# A nanobody on the helical face of a DUF2344 protein

The surface that this nanobody covers on its target, a DUF2344 domain-containing protein, is formed by two helices and a loop leading into the second. It mixes acidic and basic side chains with small polar groups and a modest hydrophobic patch.

Target sequence: MARGYLLTVRAAGRTVQRERFDTLEGALDALQARGLGFAEAPSTGTVSAPLMRDFDPVQQVRARLELKGPGRVRAGVDVRGDGSAEAYTGRVRRRLVQLAPGESAWSGLRRVLDP

Starting nanobody: EVQLVESGGGLVQPGGSLRLSCAASGFDFKEFAMSWVRQAPGKGLEWIGWIFPGGSAEYNPSLKSLVTISRDNSKNTLYLQMNSLRAEDTATYYCATSDGGHANYHFKYWGQGTTVTVSS

Folding the sequences together gives this model.
């Protein structure tokens, strides 16, 4: 049984980084740092596929940053093709983090994981 | 109302050191990643680094050896320590915060800046 927190970063359909952390705060810092790096990249263009609708940048996932931790901690952030971010919790069935006024995906995730 | 107020700027000799402070109010400082940005006279904005709520920092690689960013969440204060200063480090230094990346400089809140002059 792994102790601590595991951050997995996926981009272009593959795992590009795994990091382990002893604390939730350290893991969340790294999650945000990696996610902000992907968010600052230029927006992707509209992606067309045969027999499918075009995918605008906001509909694309540029990177997925997944956090696993002790017990049932499962959460993450998707960075979309336009650089926007969306936080979620859960394992198989993801639940979007409801943001309070003034929150970002990052601060909202911190709130729900370490109230 | 959100406020970010930088201080600690001034005149310093080459090779010297300086610590800048940024006092934050009007938001939950401990939950936000904070950044330092500078603008030299006649030049564009240059990102210095991030510091995250848990205390981890990441730096512009070209400045990493010059600077250390820290924060005191109990005092709502962000710090920038600069060492071995050179004339090219003359700039206005801003603290800022955002939920986006630094490359487009779309920080949601900015301070008014504090000016550092490095001259012999």
């Amino acid at each position: 049984m792994a102790r601590g927190y595991l951050l997995t970063v996926r981009a272009a359909g593959r795992t590009v980084q795994r990091e382990r952390f002893d604390t939730l705060e350290g893991a969340l810092d790294a999650l945000q740092a990696r996610g902000l790096g992907f968010a600052e990249a230029p927006s992707t263009g509209t992606v067309s596929a045969p027999l499918m609708r075009d995918f605008d940048p906001v509909q694309q996932v540029r990177a997925r940053l997944e956090l696993k931790g002790p017990g049932r901690v499962r959460a993450g952030v998707d960075v979309r093709g336009d650089g926007s971010a969306e936080a979620y919790t859960g394992r198989v069935r993801r639940r979007l983090v409801q943001l309070a006024p003034g929150e970002s995906a990052w601060s909202g995730l911190r709130r729900v994981l370490d109230p | 109302e959100v406020q970010l107020v930088e201080s600690g700027g001034g005149l310093v000799q080459p090779g010297g050191s300086l610590r800048l402070s940024c006092a934050a109010s009007g938001f939950d400082f401990k939950e936000f990643a904070m950044s330092w940005v500078r603008q030299a006279p006649g030049k564009g904005l240059e990102w210095i680094g991030w510091i995250f709520p848990g205390g981890s920092a990441e730096y512009n690689p070209s400045l990493k050896s010059l600077v250390t960013i820290s924060r005191d969440n109990s005092k709502n204060t962000l710090y920038l320590q600069m060492n071995s200063l050179r004339a090219e480090d003359t700039a206005t230094y801003y603290c800022a915060t955002s939920d986006g990346g630094h490359a487009n400089y779309h920080f949601k809140y900015w301070g008014q800046g504090t000016t550092v002059t490095v001259s012999s």

Residues are numbered sequentially along each chain, without an antibody scheme. At the start, the binder's second complementarity-determining loop, CDR2, supplies most contacts. Its Phe52 lies along the first helix, Pro53 rests against target Arg110, and Gly54, Gly55 and Ser56 form backbone hydrogen bonds to target Asp29.

All structures and outcomes here are computed predictions, not measurements. Each trial compares one substitution in the binder with the reference, the best design so far.

## CDR3 and the base of CDR2

Trial 1 changes glycine 101 to isoleucine and is expected to hurt binding badly. The glycine, in CDR3, only grazes target Leu36, and the variant has no reliable predicted placement. The loop may need glycine's small size or backbone freedom here.

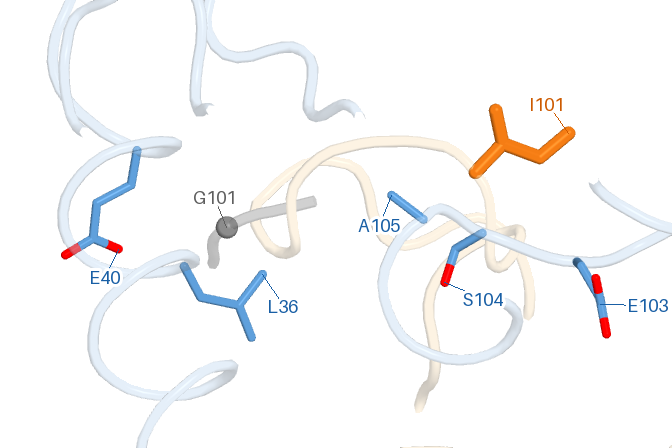
Glycine 101 (gray) to isoleucine (orange), laid onto the reference pose, with target residues including Leu36, Glu40 and Ser104 in blue. The close-ups each come from a single predicted structure, whose polar contacts are dashed; only those that persist from model to model count as bonds in the text.

In trial 2, tryptophan 50 to leucine is expected to help, and the variant becomes the reference. The tryptophan, in CDR2, lies against target Leu36, whereas leucine makes no lasting contact. Binder Glu58 also loses target Ala33 and its salt bridge to Arg34. In exchange, binder Glu31 and Phe32 reach target Arg110 and Ser107, respectively, and binder Asp99 hydrogen-bonds to target Gln32. Removing the large ring plausibly lets the other loops settle closer.

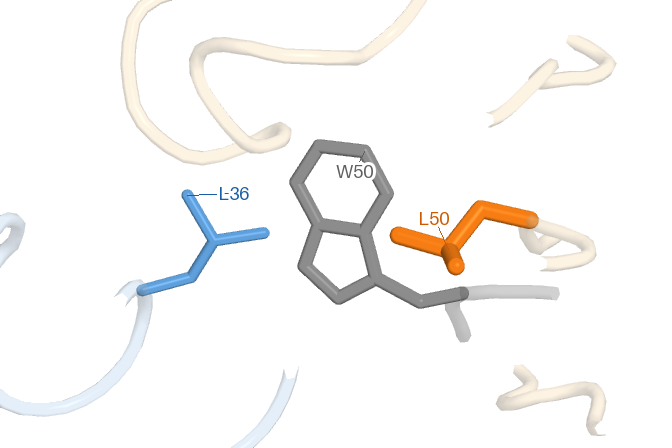
Tryptophan 50 to leucine, with target Leu36.

Glycine 100 to alanine, in trial 3, is also expected to help and joins Leu50 in the reference. This CDR3 position brushes target Leu36 and Glu40 as glycine, and Leu36, Ser104 and Trp106 as alanine. Binder Phe32 gains contact with target Gly102, and binder Asp99 gains a backbone hydrogen bond to target Gln32. The methyl group may act mainly by steadying the loop.

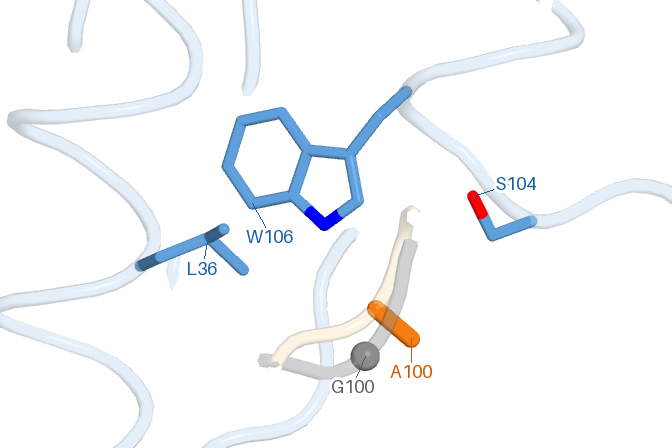
Glycine 100 to alanine, with target Leu36, Ser104 and Trp106.

## The edges of the footprint

Trial 4, glutamate 31 to alanine, is expected to make little difference, so the reference stands. In CDR1, the glutamate leans on target Arg111, while alanine meets Ser107. Binder Lys30 and Asp99 gain hydrogen bonds to the target backbone at Asp114 and Ser104, respectively. Either the acid contributes little or these gains offset its loss.

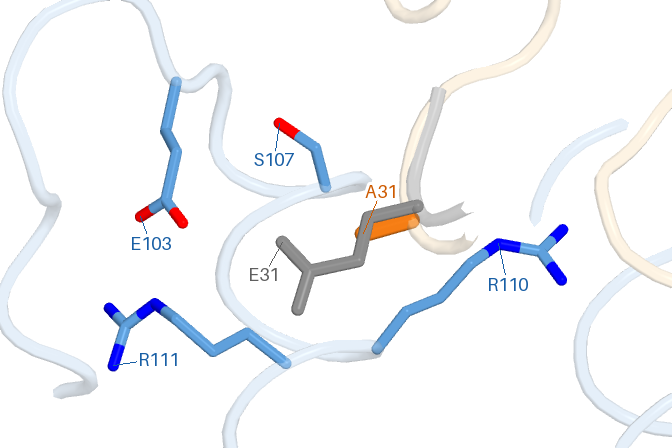
Glutamate 31 to alanine, with target Glu103, Ser107, Arg110 and Arg111.

Changing histidine 102 to alanine in trial 5 is expected to hurt greatly. Both residues only skim target Glu40. Binder Asp99 loses its backbone hydrogen bond to target Gln32, although binder Lys30 gains a salt bridge to target Asp114. The direct contacts do not explain so large a penalty; perhaps the histidine supports the shape of CDR3.

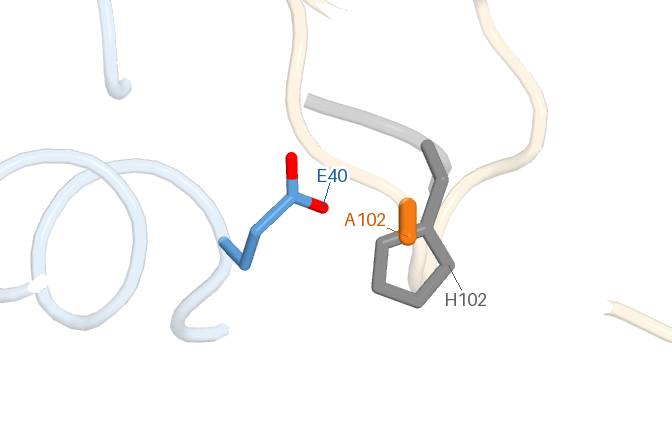
Histidine 102 to alanine, with target Glu40.

In trial 6, tyrosine 109 to arginine is expected to hurt. A faint contact with target Gly102 disappears, binder Phe32 leaves target Gly102 and Glu103, and binder Asp99 again loses its backbone bond to target Gln32. New CDR3 contacts with target Trp106 and Glu40 do not compensate. The aromatic ring may help position the loops around it.

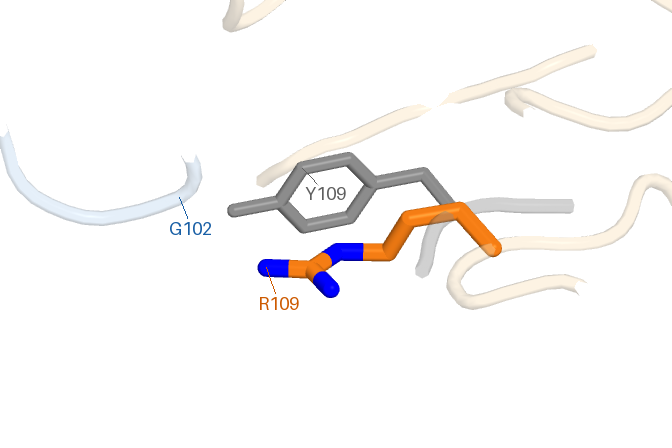
Tyrosine 109 to arginine, with target Gly102.

## The CDR2 turn at target Asp29

Trial 7 takes proline 53 to alanine, which is expected to hurt severely. Proline sits against target Arg110, and without it the binder cannot be placed with confidence. Its ring restricts the backbone and probably prepares the following turn to receive target Asp29.

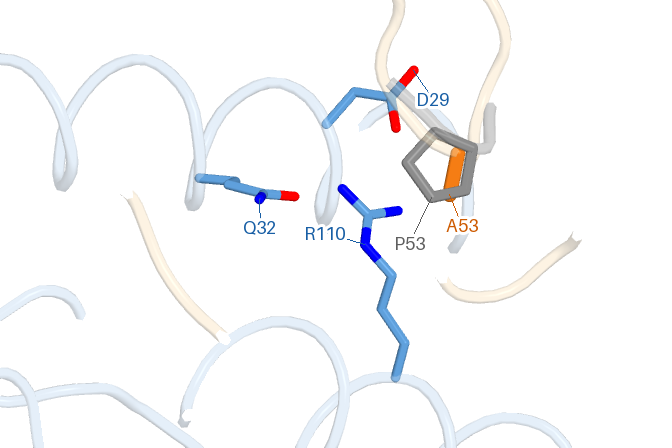
Proline 53 to alanine, laid onto the reference pose, with target Asp29, Gln32 and Arg110.

Glycine 54 to asparagine, in trial 8, is expected to hurt a great deal. The glycine's backbone hydrogen-bonds to target Asp29, while the variant yields no dependable complex. Asparagine often replaces glycine well in turns, so the likelier difficulty is lack of room for a side chain.

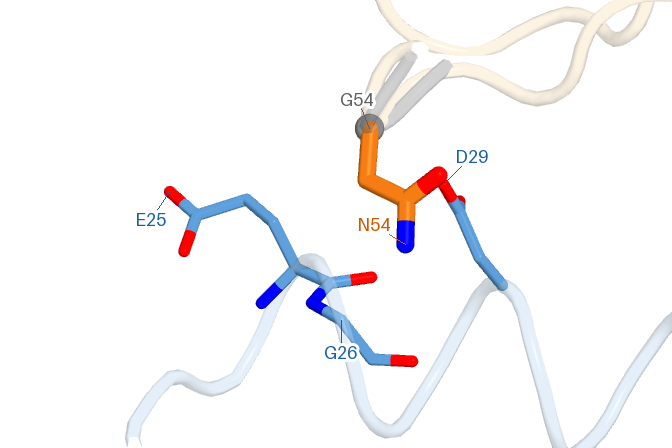
Glycine 54 to asparagine, laid onto the reference pose, with target Glu25, Gly26 and Asp29.

In trial 9, serine 56 to arginine is expected to hurt markedly. Arginine keeps the backbone hydrogen bond and the packing with target Asp29 but loses the bond made by serine's hydroxyl. The binder shifts, and its Phe32 parts from target Glu103. A short, well-placed donor seems to suit this carboxylate better than a long side chain of opposite charge.

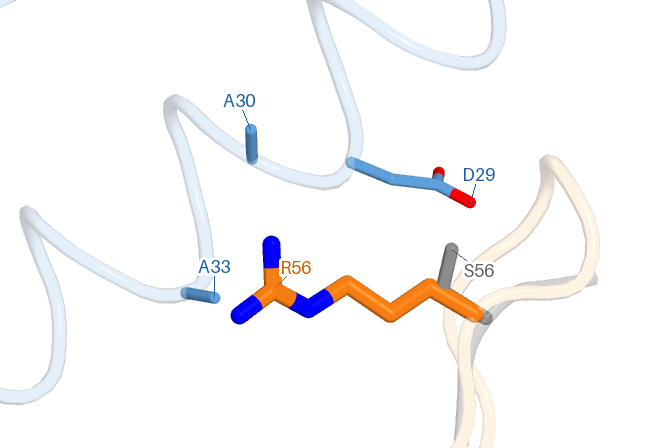
Serine 56 to arginine, with target Asp29, Ala30 and Ala33.

## CDR2 and CDR3 across the two helices

Trial 10, glycine 101 to leucine, is expected to hurt. Where glycine lightly touches target Leu36 and Glu40, leucine presses against the first and makes a backbone hydrogen bond to the second. However, binder Asp99 loses hydrogen bonds to target Gln32 and Ser107, and binder Ala103 no longer packs against target Glu40. Together with the isoleucine result, this suggests that bulk here disturbs the rest of CDR3.

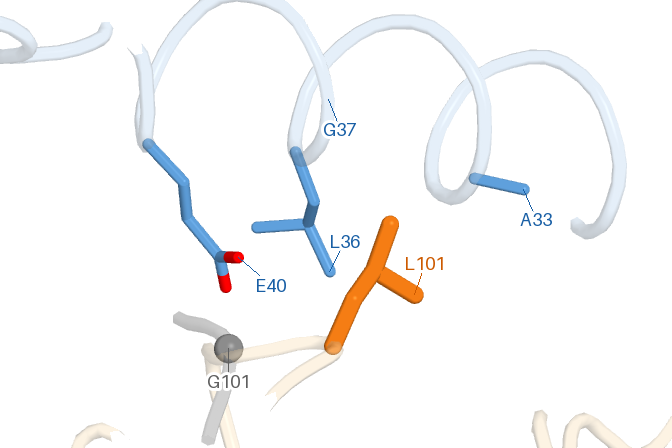
Glycine 101 to leucine, with the reference binder laid onto the new pose beside target Ala33, Leu36, Gly37 and Glu40.

With proline 53 to tyrosine, trial 11 is expected to hurt badly. An aromatic ring could in principle stack on target Arg110, which the proline contacts, but no trustworthy arrangement emerges. Extra surface apparently cannot replace proline's shape.

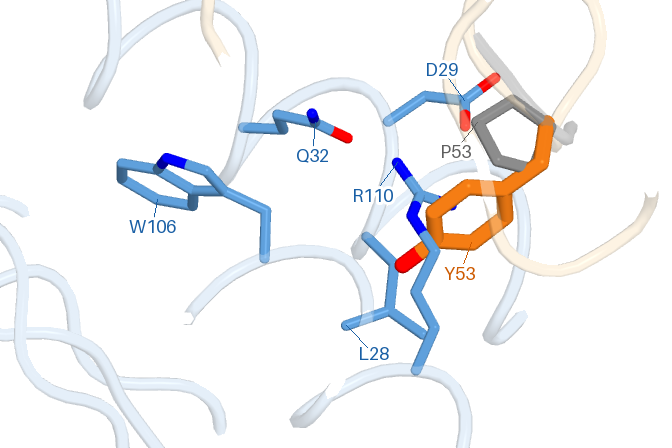
Proline 53 to tyrosine, laid onto the reference pose, with target residues including Asp29, Trp106 and Arg110.

Trial 12 changes proline 53 to tryptophan and is likewise expected to hurt severely. The position of the binder is again uncertain, so no replacement for the contact with target Arg110 can be assigned. Small and large substitutes all fare poorly, which points to a need for proline's constrained backbone.

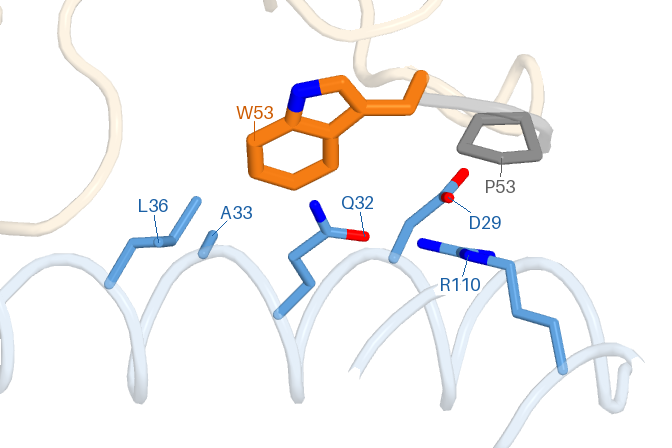
Proline 53 to tryptophan, with target residues including Asp29, Gln32 and Arg110.

Alanine 103 to tyrosine, in trial 13, is expected to hurt. Both side chains lie against target Glu40, and the contacts leave the loss unexplained.

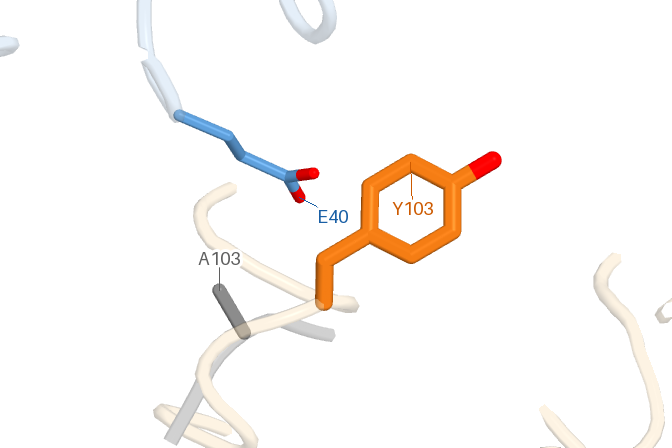
Alanine 103 to tyrosine, with target Glu40.

In trial 14, aspartate 99 to asparagine is expected to hurt greatly. Aspartate hydrogen-bonds to target Ser104 and Ser107 and, through its backbone, to Gln32. Asparagine merely rests on Ser104. Since the two side chains are nearly the same size, the serine hydroxyls probably favor the charged carboxylate, a stronger acceptor than the amide.

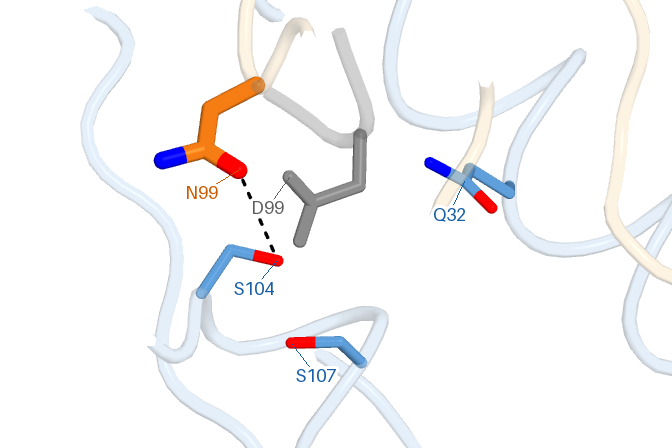
Aspartate 99 to asparagine, with target Gln32, Ser104 and Ser107.

Trial 15 converts glycine 54 to glutamate, a substitution expected to hurt heavily. Glycine's backbone bonds to target Asp29, whereas the variant finds no convincing fit. Repulsion from target Glu25 and Asp29 may contribute, but neutral asparagine also fares badly, so crowding or backbone strain is the simpler inference.

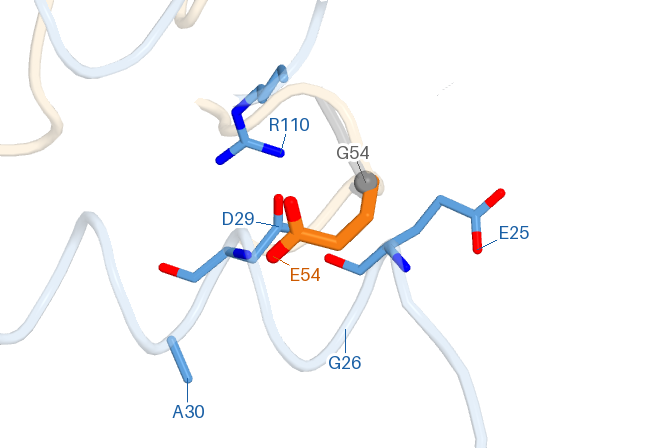
Glycine 54 to glutamate, laid onto the reference pose, with target residues including Glu25, Gly26 and Asp29.

## CDR1 against the second helix

Glutamate 31 to tyrosine, in trial 16, is expected to help and is carried forward. Glutamate contacts target Arg111, while tyrosine spreads across Ser107, Arg110, Arg111 and Asp114 and hydrogen-bonds to that aspartate. Binder Lys30 gains a salt bridge to target Asp114, though binder Phe52 loses target Leu36. Because alanine here changes little, the benefit probably comes from the ring and hydroxyl rather than from removal of the charge.

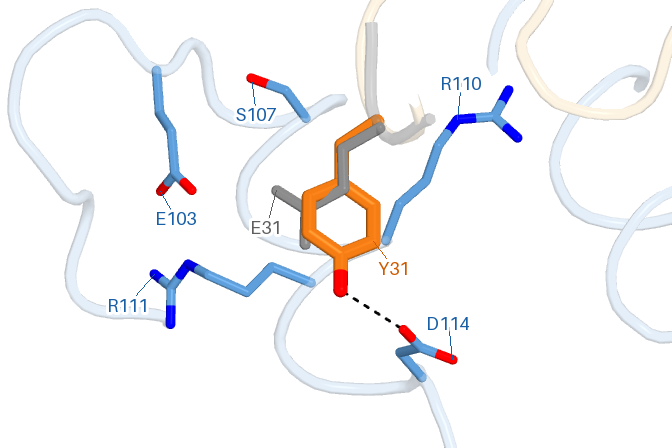
Glutamate 31 to tyrosine, with target residues including Ser107, Arg110, Arg111 and Asp114.

## The interface as a whole

The best design combines Leu50, Ala100 and Tyr31 and is predicted to bind far better than the starting nanobody, through a confidently modelled interface.

Its sequence: EVQLVESGGGLVQPGGSLRLSCAASGFDFKYFAMSWVRQAPGKGLEWIGLIFPGGSAEYNPSLKSLVTISRDNSKNTLYLQMNSLRAEDTATYYCATSDAGHANYHFKYWGQGTTVTVSS

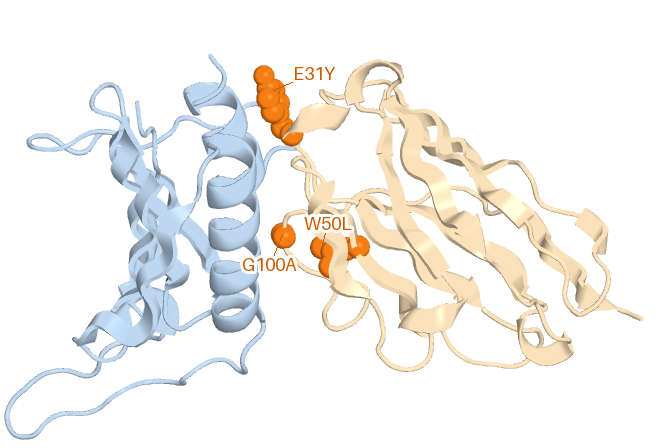
The whole final complex, with the target pale blue, the binder pale orange and the side chains that differ from the start as orange spheres.

The predictions favor a binder with two polar anchors. In CDR2, Pro53, Gly54, Gly55 and Ser56 form a compact turn that offers backbone donors and a small hydroxyl to target Asp29, with the binder's aromatic Phe52 alongside. In CDR3, a carboxylate at position 99 engages target Ser104 and Ser107, while the backbone of binder His102 and Ala103 holds target Glu40.

Around these anchors, they favor tyrosine at binder position 31 against the target's arginines, flanked by binder Lys30 and Phe32, along with leucine over tryptophan at 50 and alanine over glycine at 100. They disfavor replacing the binder's Pro53 or Gly54, placing arginine at 56, neutralizing Asp99, or adding bulk at 101 or 103. They also favor keeping binder His102 and Tyr109, whose side chains appear to matter more than their slight contact with the target would suggest.